Biochemist: The target is an SCP2 sterol-binding domain-containing protein from Actinomycetota: MDLQYIKHYIAALPAMAQPHQEKIRGRDGTIKLAVGEAGTYMVTLRDGVVATEEGDGSADVTVRMSPQDFTKLTNGTLNVLAAAALGRIRFEGDMSLLIQLRAAFEG

The starting antibody Fv is: VH: EVQLQQSGAELARPGASVKLSCKASGYSFTKAVIQWVKQRPGQGLEWIGAIIVNSDYTRYIQNFKGKATLTADKSSSTAYMQLSSLASEDSAVYYCARDRVTEDTSVMAYWGQGTSVTVSS VL: DIVMTQSPASLSMAIGEKVTIRCITSTDVKKNLNWYQQKPGEPPKLLISEATKLQPGVPSRFSSSGYGTDFVFTIENMLSEDVADYYCLQSDLFLSTFGGGTKLEIK

In silico complex, binder last:
């Protein structure tokens, strides 16, 4: 059961993002991550700084996925478009925040 | 067998709107990713946007935000693209395409025959 | 939006010669690059997906290599039936961009 891995990974996002602040700085906003039984998390991007908090609220983009698909996302084995087409992952709102955050971790 | 049948040629005046259709058969439409591509005479391919049918989630390249609107009707297995505020640069052939989707991949693989749009005063 | 630079814009080759077309991306797209062929009056046809995967029914004289930002498409032993326009396409979170295209002609 990798629920603790998921909570740890999300809590570590601010530190993982710090070297990439210039890549993230282009757009501010809030991302809601709903990761099934692992919980719901709010990720805030402001001036290249990432902050995370467990909880629910309003967001500019909402992403919903299973804990298994989240784990695949973190290790680079998830095809996001295929998962979305098959209904395993769902998006609401402006994806540009996700693209900026993702680009910081993928180089 | 996946097939895409596009609506017929359109002739429009500047400032008008047109709604193009793309009827899909074969693989389940609720799992479809439909993408749209523009090609002006003698020019290259220009990606417009895509729609994920199960969620109606859409993405557009910057130049087509506000110009193109993508929708889908699950009951008729038909995707639509509306082009608004037509101008001469919108005269082109427009293709719809459907992804080949597996658990691990999604690639734009199946193409309609194209719809010609002509904007003239 | 990702910028795609495809070269050359046009190419005249004799039958039996090797065709080389290059595609450079502004960001790392990993293996998410596809190659399409378009003959006059026809829609595009997918030849290669995921940078290197030849599609069923496509002759083995077609190949492609690359990862990240630099991709090369090759036709060994050009035939008259290969006269067409060729395009690279990248995908990232279902936002895609075509290269400018290469018109391939017989010398």
């Amino acid at each position: 059961m990798d629920l603790q891995y998921i909570k740890h990974y999300i809590a570590a996002l601010p530190a993982m993002a710090q070297p990439h602040q210039e890549k993230i700085r282009g757009r501010d906003g809030t991302i809601k991550l709903a990761v099934g039984e692992a919980g719901t998390y709010m990720v805030t991007l402001r001036d290249g700084v990432v902050a995370t908090e467990e909880g629910d609220g309003s967001a500019d983009v909402t992403v919903r996925m299973s804990p298994q698909d989240f784990t695949k996302l973190t290790n680079g084995t998830l095809n996001v478009l295929a998962a979305a087409a098959l209904g395993r992952i769902r998006f609401e709102g402006d994806m540009s925040l996700l693209i900026q955050l993702r680009a910081a971790f993928e180089g | 067998e996946v097939q895409l049948q596009q609506s017929g040629a359109e002739l429009a005046r500047p400032g008008a709107s047109v709604k193009l259709s793309c009827k899909a058969s074969g693989y389940s439409f609720t799992k479809a990713v439909i993408q749209w591509v523009k090609q002006r005479p003698g020019q290259g391919l220009e990606w417009i946007g895509a729609i994920i049918v199960n969620s109606d989630y859409t993405r557009y390249i910057q130049n087509f935000k506000g110009k193109a609107t993508l929708t889908a009707d699950k009951s008729s297995s038909t995707a639509y693209m509306q082009l608004s505020s037509l101008a001469s640069e919108d005269s082109a052939v427009y293709y719809c395409a459907r992804d080949r989707v597996t658990e691990d991949t999604s690639v734009m693989a199946y193409w309609g025959q194209g719809t010609s749009v002509t904007v003239s005063s | 939006d990702i910028v795609m630079t495809q070269s050359p814009a046009s190419l005249s080759m004799a039958i039996g010669e090797k065709v080389t077309i290059r595609c450079i991306t502004s960001t790392d797209v990993k293996k998410n690059l596809n190659w399409y062929q378009q003959k006059p009056g026809e829609p595009p046809k997918l030849l290669i997906s995921e940078a290197t995967k030849l599609q069923p029914g496509v002759p083995s004289r077609f190949s492609s290599s690359g990862y990240g930002t630099d991709f090369v498409f090759t036709i060994e032993n050009m035939l008259s039936e290969d006269v067409a326009d060729y395009y690279c396409l990248q995908s990232d979170l279902f936002l895609s961009t075509f290269g400018g295209g290469t018109k391939l002609e017989i010398k």

Structural biologist: All structures and binding changes here are computed, not measured in a laboratory.

Biochemist: Numbering each chain sequentially, what does VH Val101Tyr with VL Lys30Asn do?

Structural biologist: Predicted affinity decreases sharply, and no reliable pose emerges. Val101, in CDR-H3, originally rests against the target's helical Ala82, Ala85 and Leu86, where tyrosine may be too bulky. Asparagine in CDR-L1 also cannot keep Lys30's salt bridge to target Glu106. Either substitution could be responsible.

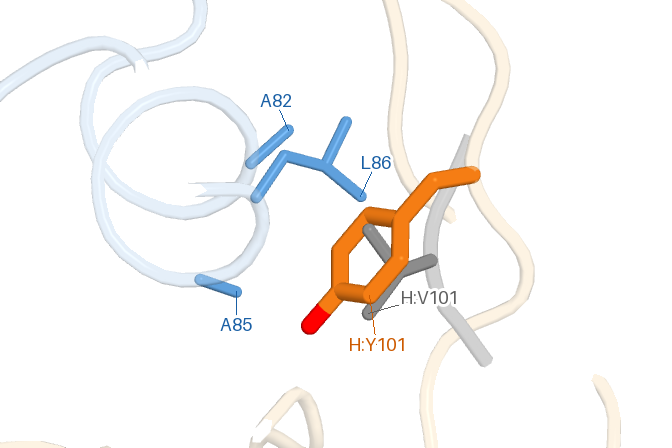
VH Val101Tyr near Ala82, Ala85 and Leu86, with the old side chain gray, the new orange and target residues blue. Each close-up shows one of several predicted models, with close polar atoms joined by dashes; the text goes by what most predictions agree on, which may be fewer bonds.

Biochemist: What about VH Thr105Ile, in CDR-H3?

Structural biologist: It scores far below the incumbent, still the starting design. Threonine only grazes target Asn79 and Ala82. A larger, nonpolar side chain may fit poorly there, but with no dependable pose, that is an inference.

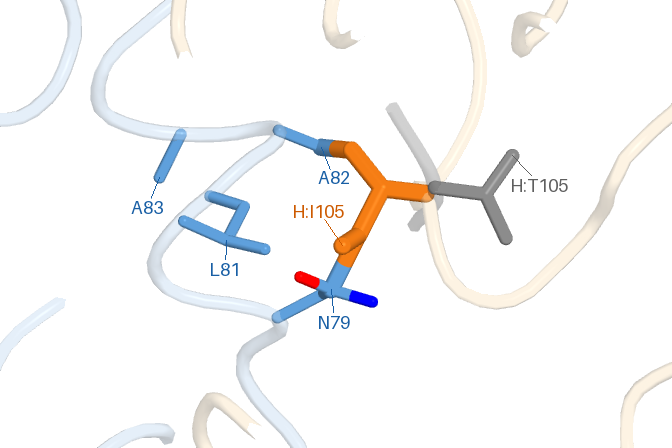
VH Thr105Ile near target Asn79, Leu81 and Ala82.

Biochemist: And VH Ser55Trp, in CDR-H2?

Structural biologist: Predicted binding is weaker. Serine brushes target Arg90, and tryptophan, despite its size, only skims Ala84, Arg90 and Phe91. Meanwhile VL Leu93 trades target Ile99 for Leu81, and VL Phe94 loses Leu81, suggesting that the ring disturbs the fit without burying itself.

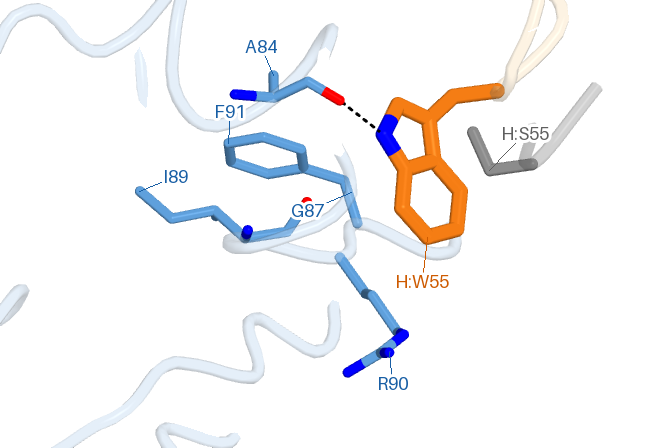
VH Ser55Trp near target Ala84, Arg90 and Phe91.

Biochemist: How does VH Tyr57Asp/Glu103Phe fare?

Structural biologist: It is a much poorer predicted binder, with no trustworthy pose. Tyr57, in CDR-H2, lies against target Phe91 and Met95, a greasy surface unsuited to aspartate. Glu103, in CDR-H3, loosely approaches target Lys72 and Arg88, whose charges phenylalanine cannot complement. Both losses are plausible causes.

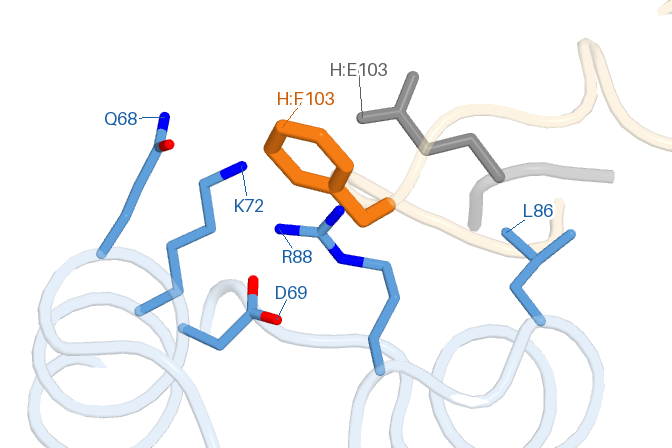
VH Glu103Phe near target Lys72, Leu86 and Arg88.

Biochemist: What happens with VH Arg59Tyr, in CDR-H2?

Structural biologist: Predicted affinity is essentially unchanged, so the incumbent stays. Arginine leans on target Met95, whereas tyrosine just reaches Leu81. That Met95 contact appears dispensable here.

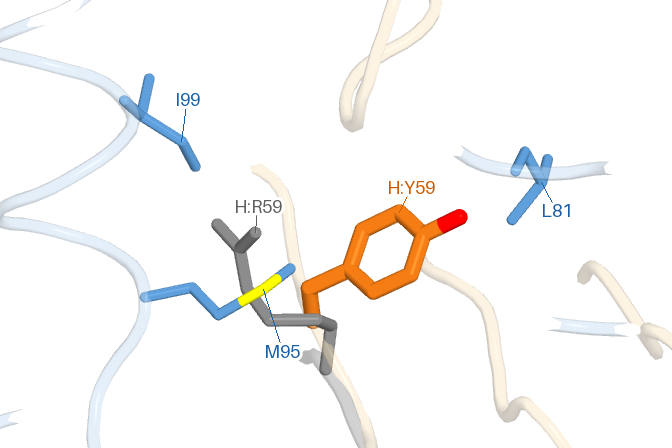
VH Arg59Tyr near target Leu81, Met95 and Ile99.

Biochemist: Next is VH Thr105Ser with VL Leu93Val.

Structural biologist: Predicted affinity increases, making this the incumbent. Serine keeps threonine's light contacts. In CDR-L3, Leu93 meets target Val80, Met95, Ile99 and Arg102, while the shorter valine settles against Val80, Leu81 and Phe91. VL Phe94 moves from target Leu81 to Ile99 and Arg102, VH Arg59 gains Ile99, and VL Lys30 parts from both Glu106 and the like-charged Arg102. Repacking may explain the gain, though neither substitution is isolated.

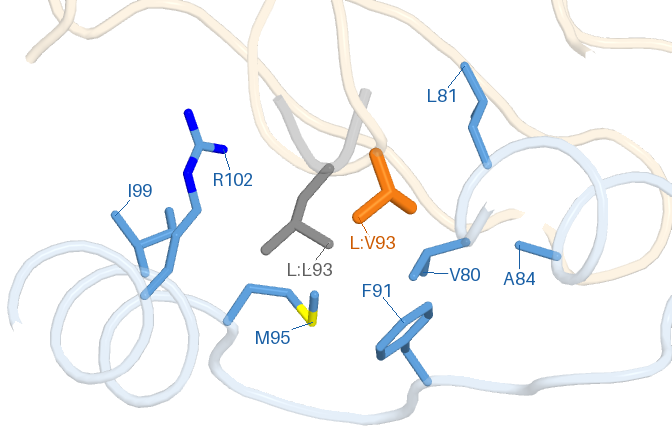
VL Leu93Val near target Val80, Leu81, Phe91 and Met95.

Biochemist: And VL Gln55Glu/Ser91Leu on that background?

Structural biologist: It scores above the incumbent, and both substitutions carry forward. Position 55, in CDR-L2, makes no persistent target contact either way. Neither does Ser91 in CDR-L3, but leucine reaches target Leu81, while VH Tyr57 and VL Phe94 pick up target Phe91. Added hydrophobic packing is a plausible reason, although the glutamate may contribute.

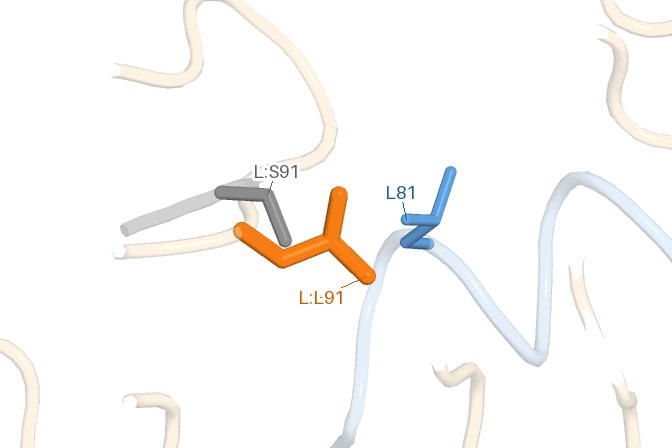
VL Ser91Leu beside target Leu81.

Biochemist: What about VH Ser106Thr with VL Leu95Tyr?

Structural biologist: Predicted affinity is lower. Ser106, in CDR-H3, fits against target Leu81 and Ala82; threonine keeps only Leu81. In CDR-L3, tyrosine gives up leucine's contact with target Ile99. VH Val33, Asn54 and Arg59 also lose contacts, so the extra bulk at either site may unsettle the interface.

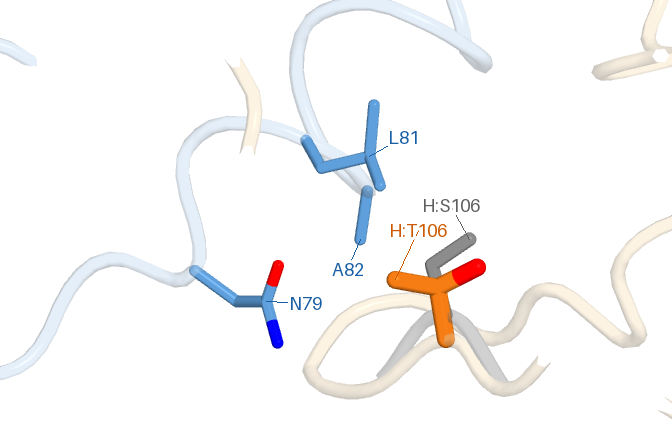
VH Ser106Thr near target Asn79, Leu81 and Ala82.

Biochemist: How about VH Ser55Gly/Val101Glu?

Structural biologist: Predicted binding is far weaker, and the pose is uncertain. Ser55 only brushes target Arg90, but glutamate replaces a valine nestled against target Ala82, Ala85 and Leu86. Burying charge there would be costly, though glycine could also loosen CDR-H2.

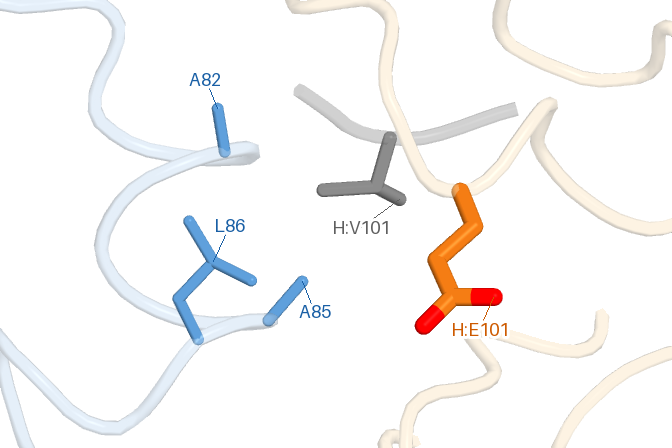
VH Val101Glu laid onto the earlier design's pose, near target Ala82, Ala85 and Leu86.

Biochemist: And VH Ser106Trp with VL Thr27His?

Structural biologist: The pair scores far below the incumbent and finds no convincing pose. Thr27, in CDR-L1, has no lasting target contact, whereas Ser106 sits against target Leu81 and Ala82. Crowding by tryptophan is the likelier explanation, without excluding the histidine.

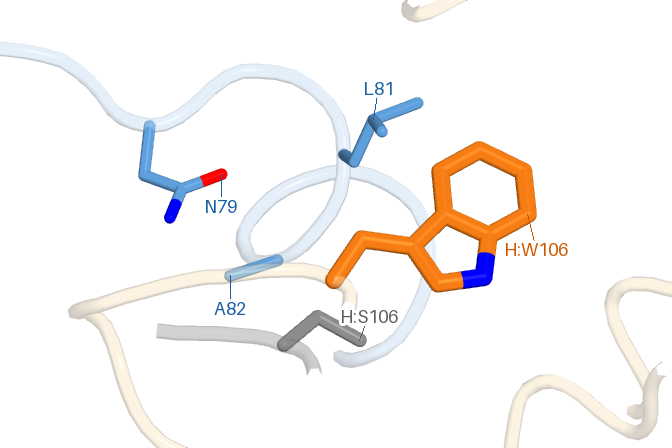
VH Ser106Trp near target Asn79, Leu81 and Ala82.

Biochemist: What does VL Leu91Asn/Phe94Trp do?

Structural biologist: Predicted affinity decreases greatly. Polar asparagine loses target Leu81. Phe94 spans target Phe91, Leu98, Ile99 and Arg102, but tryptophan retains only Arg102. VH Tyr57 and VL Val93 also leave Phe91. A new salt bridge from VH Asp104 to target Lys72 apparently cannot offset so much lost packing.

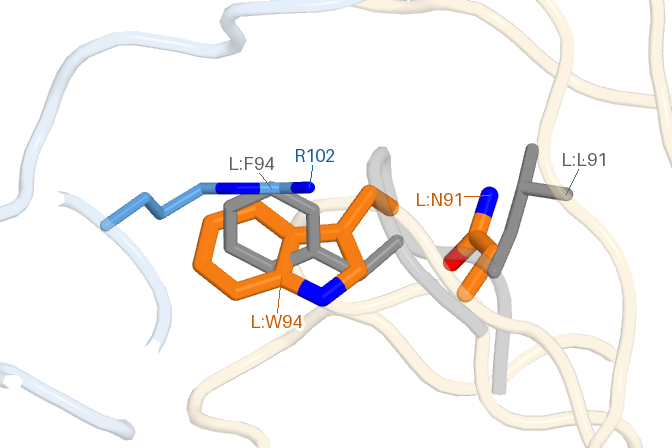
VL Leu91Asn/Phe94Trp near target Arg102, with the old binder laid onto the new pose.

Biochemist: And VL Leu91Phe/Val93Ile?

Structural biologist: That is a poorer predicted binder. Isoleucine keeps valine's partners, target Val80, Leu81 and Phe91, but phenylalanine only grazes the Leu81 that leucine presses against. VH Val33, Arg59 and Glu103 lose contacts too. Shape seems to matter as well as hydrophobicity.

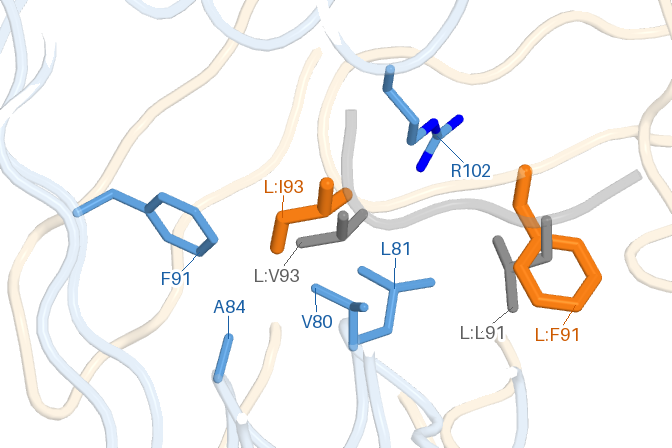
VL Leu91Phe/Val93Ile near target Val80, Leu81 and Phe91.

Biochemist: What about VH Arg59Val with VL Val93Leu?

Structural biologist: Predicted binding is weaker. VH position 59 swaps target Met95 for Ile99. The restored leucine keeps target Val80 but exchanges Leu81 and Phe91 for Leu73 and Arg102. Despite some new contacts, VH Val101 loses target Ala82 and Ala85, and VH Val33 loses Ala85, suggesting a poorer seat on that helix.

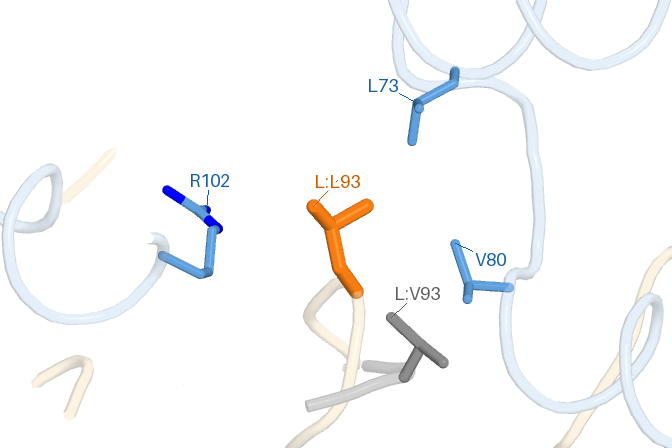
VL Val93Leu near target Leu73, Val80 and Arg102, with the old binder laid onto the new pose.

Biochemist: How does VL Leu95Ile fare?

Structural biologist: Predicted affinity is higher, and it becomes the incumbent. Leucine contacts target Ile99, while isoleucine has no stable target partner, so the contacts do not explain the gain. Its branching might help shape CDR-L3.

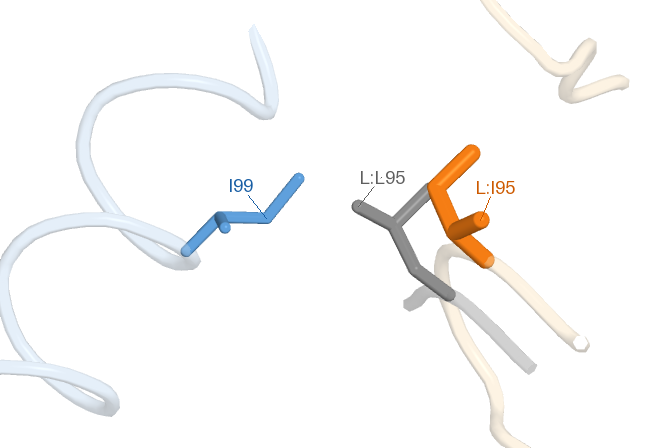
VL Leu95Ile near target Ile99.

Biochemist: And VH Glu103Gln/Ser106Tyr?

Structural biologist: It scores far below the incumbent. Glu103 by now makes a salt bridge and a backbone hydrogen bond with target Arg88; neutral glutamine loses both. Tyrosine adds target Ala85 to serine's Leu81 and Ala82, but VL Leu91 loses Leu81. Lost charge pairing, crowding or both could be responsible.

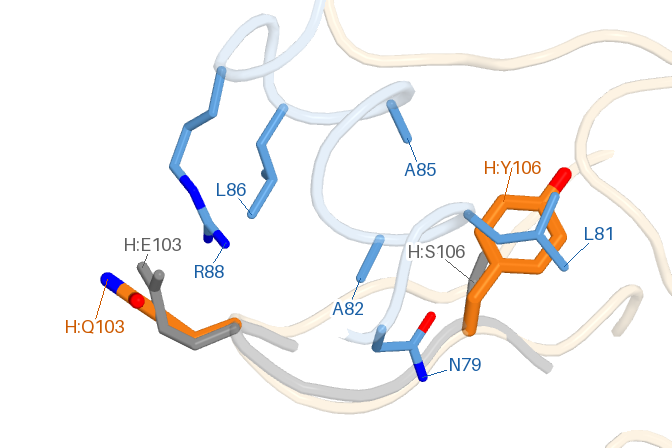
VH Glu103Gln/Ser106Tyr near target Leu81, Ala82, Ala85 and Arg88.

Biochemist: What happens with VL Phe94Leu?

Structural biologist: Predicted affinity decreases. Phenylalanine covers target Phe91, Met95, Leu98, Ile99 and Arg102, while leucine holds only Ile99 and Arg102. The ring seems to fill a hydrophobic surface that leucine cannot span.

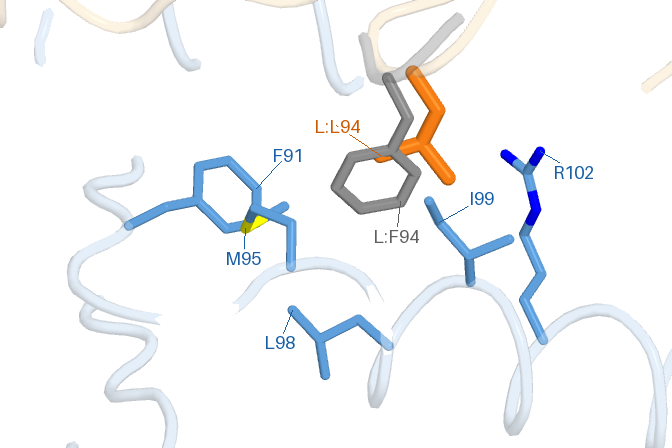
VL Phe94Leu near target Phe91, Met95, Leu98, Ile99 and Arg102.

Biochemist: Which design comes out best overall?

Structural biologist: The one carrying VH Thr105Ser and VL Gln55Glu/Ser91Leu/Leu93Val/Leu95Ile. Its predicted binding is far stronger than the starting design's, and its modelled interface is confident.

Its sequence is: VH: EVQLQQSGAELARPGASVKLSCKASGYSFTKAVIQWVKQRPGQGLEWIGAIIVNSDYTRYIQNFKGKATLTADKSSSTAYMQLSSLASEDSAVYYCARDRVTEDSSVMAYWGQGTSVTVSS VL: DIVMTQSPASLSMAIGEKVTIRCITSTDVKKNLNWYQQKPGEPPKLLISEATKLEPGVPSRFSSSGYGTDFVFTIENMLSEDVADYYCLQLDVFISTFGGGTKLEIK

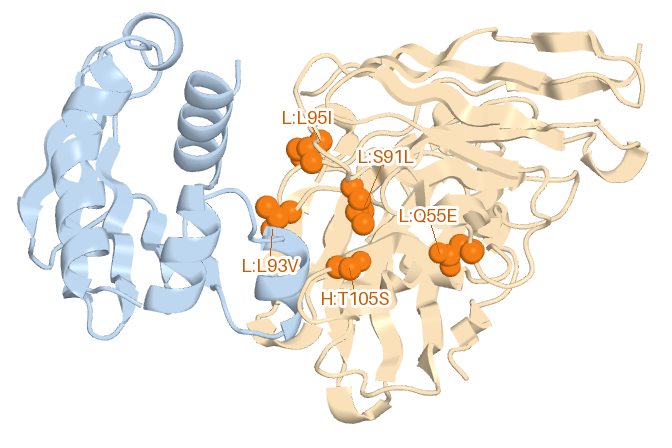
The final complex, with the target pale blue, the binder pale orange and side chains differing from the start as orange spheres.

Biochemist: So what does this target want from a binder?

Structural biologist: The predictions favor closely fitted hydrophobic side chains flanked by acids. Along the target's helix from Val80 to Leu86, that means aliphatic VL Leu91 and Val93 and VH Val33, Ile52 and Val101, with a small serine at VH 106. Aromatic VH Tyr57 and VL Phe94 cover target Phe91 and Met95, the latter ring extending to Leu98 and Ile99. VH Glu103 and VL Asp92 pair with target Arg88 and Arg102, respectively. Nearby, serine at VH 105 and isoleucine at VL 95 fit the best design.

Single substitutions argue against tryptophan at VH 55, isoleucine at VH 105 and leucine at VL 94. More tentatively, since these changes come in pairs, the predictions disfavor extra bulk at VH 101, VH 106 or VL 93, charged or polar groups at VH 57, VH 101 or VL 91 in place of their hydrophobic packing, and removing the charge at VH 103.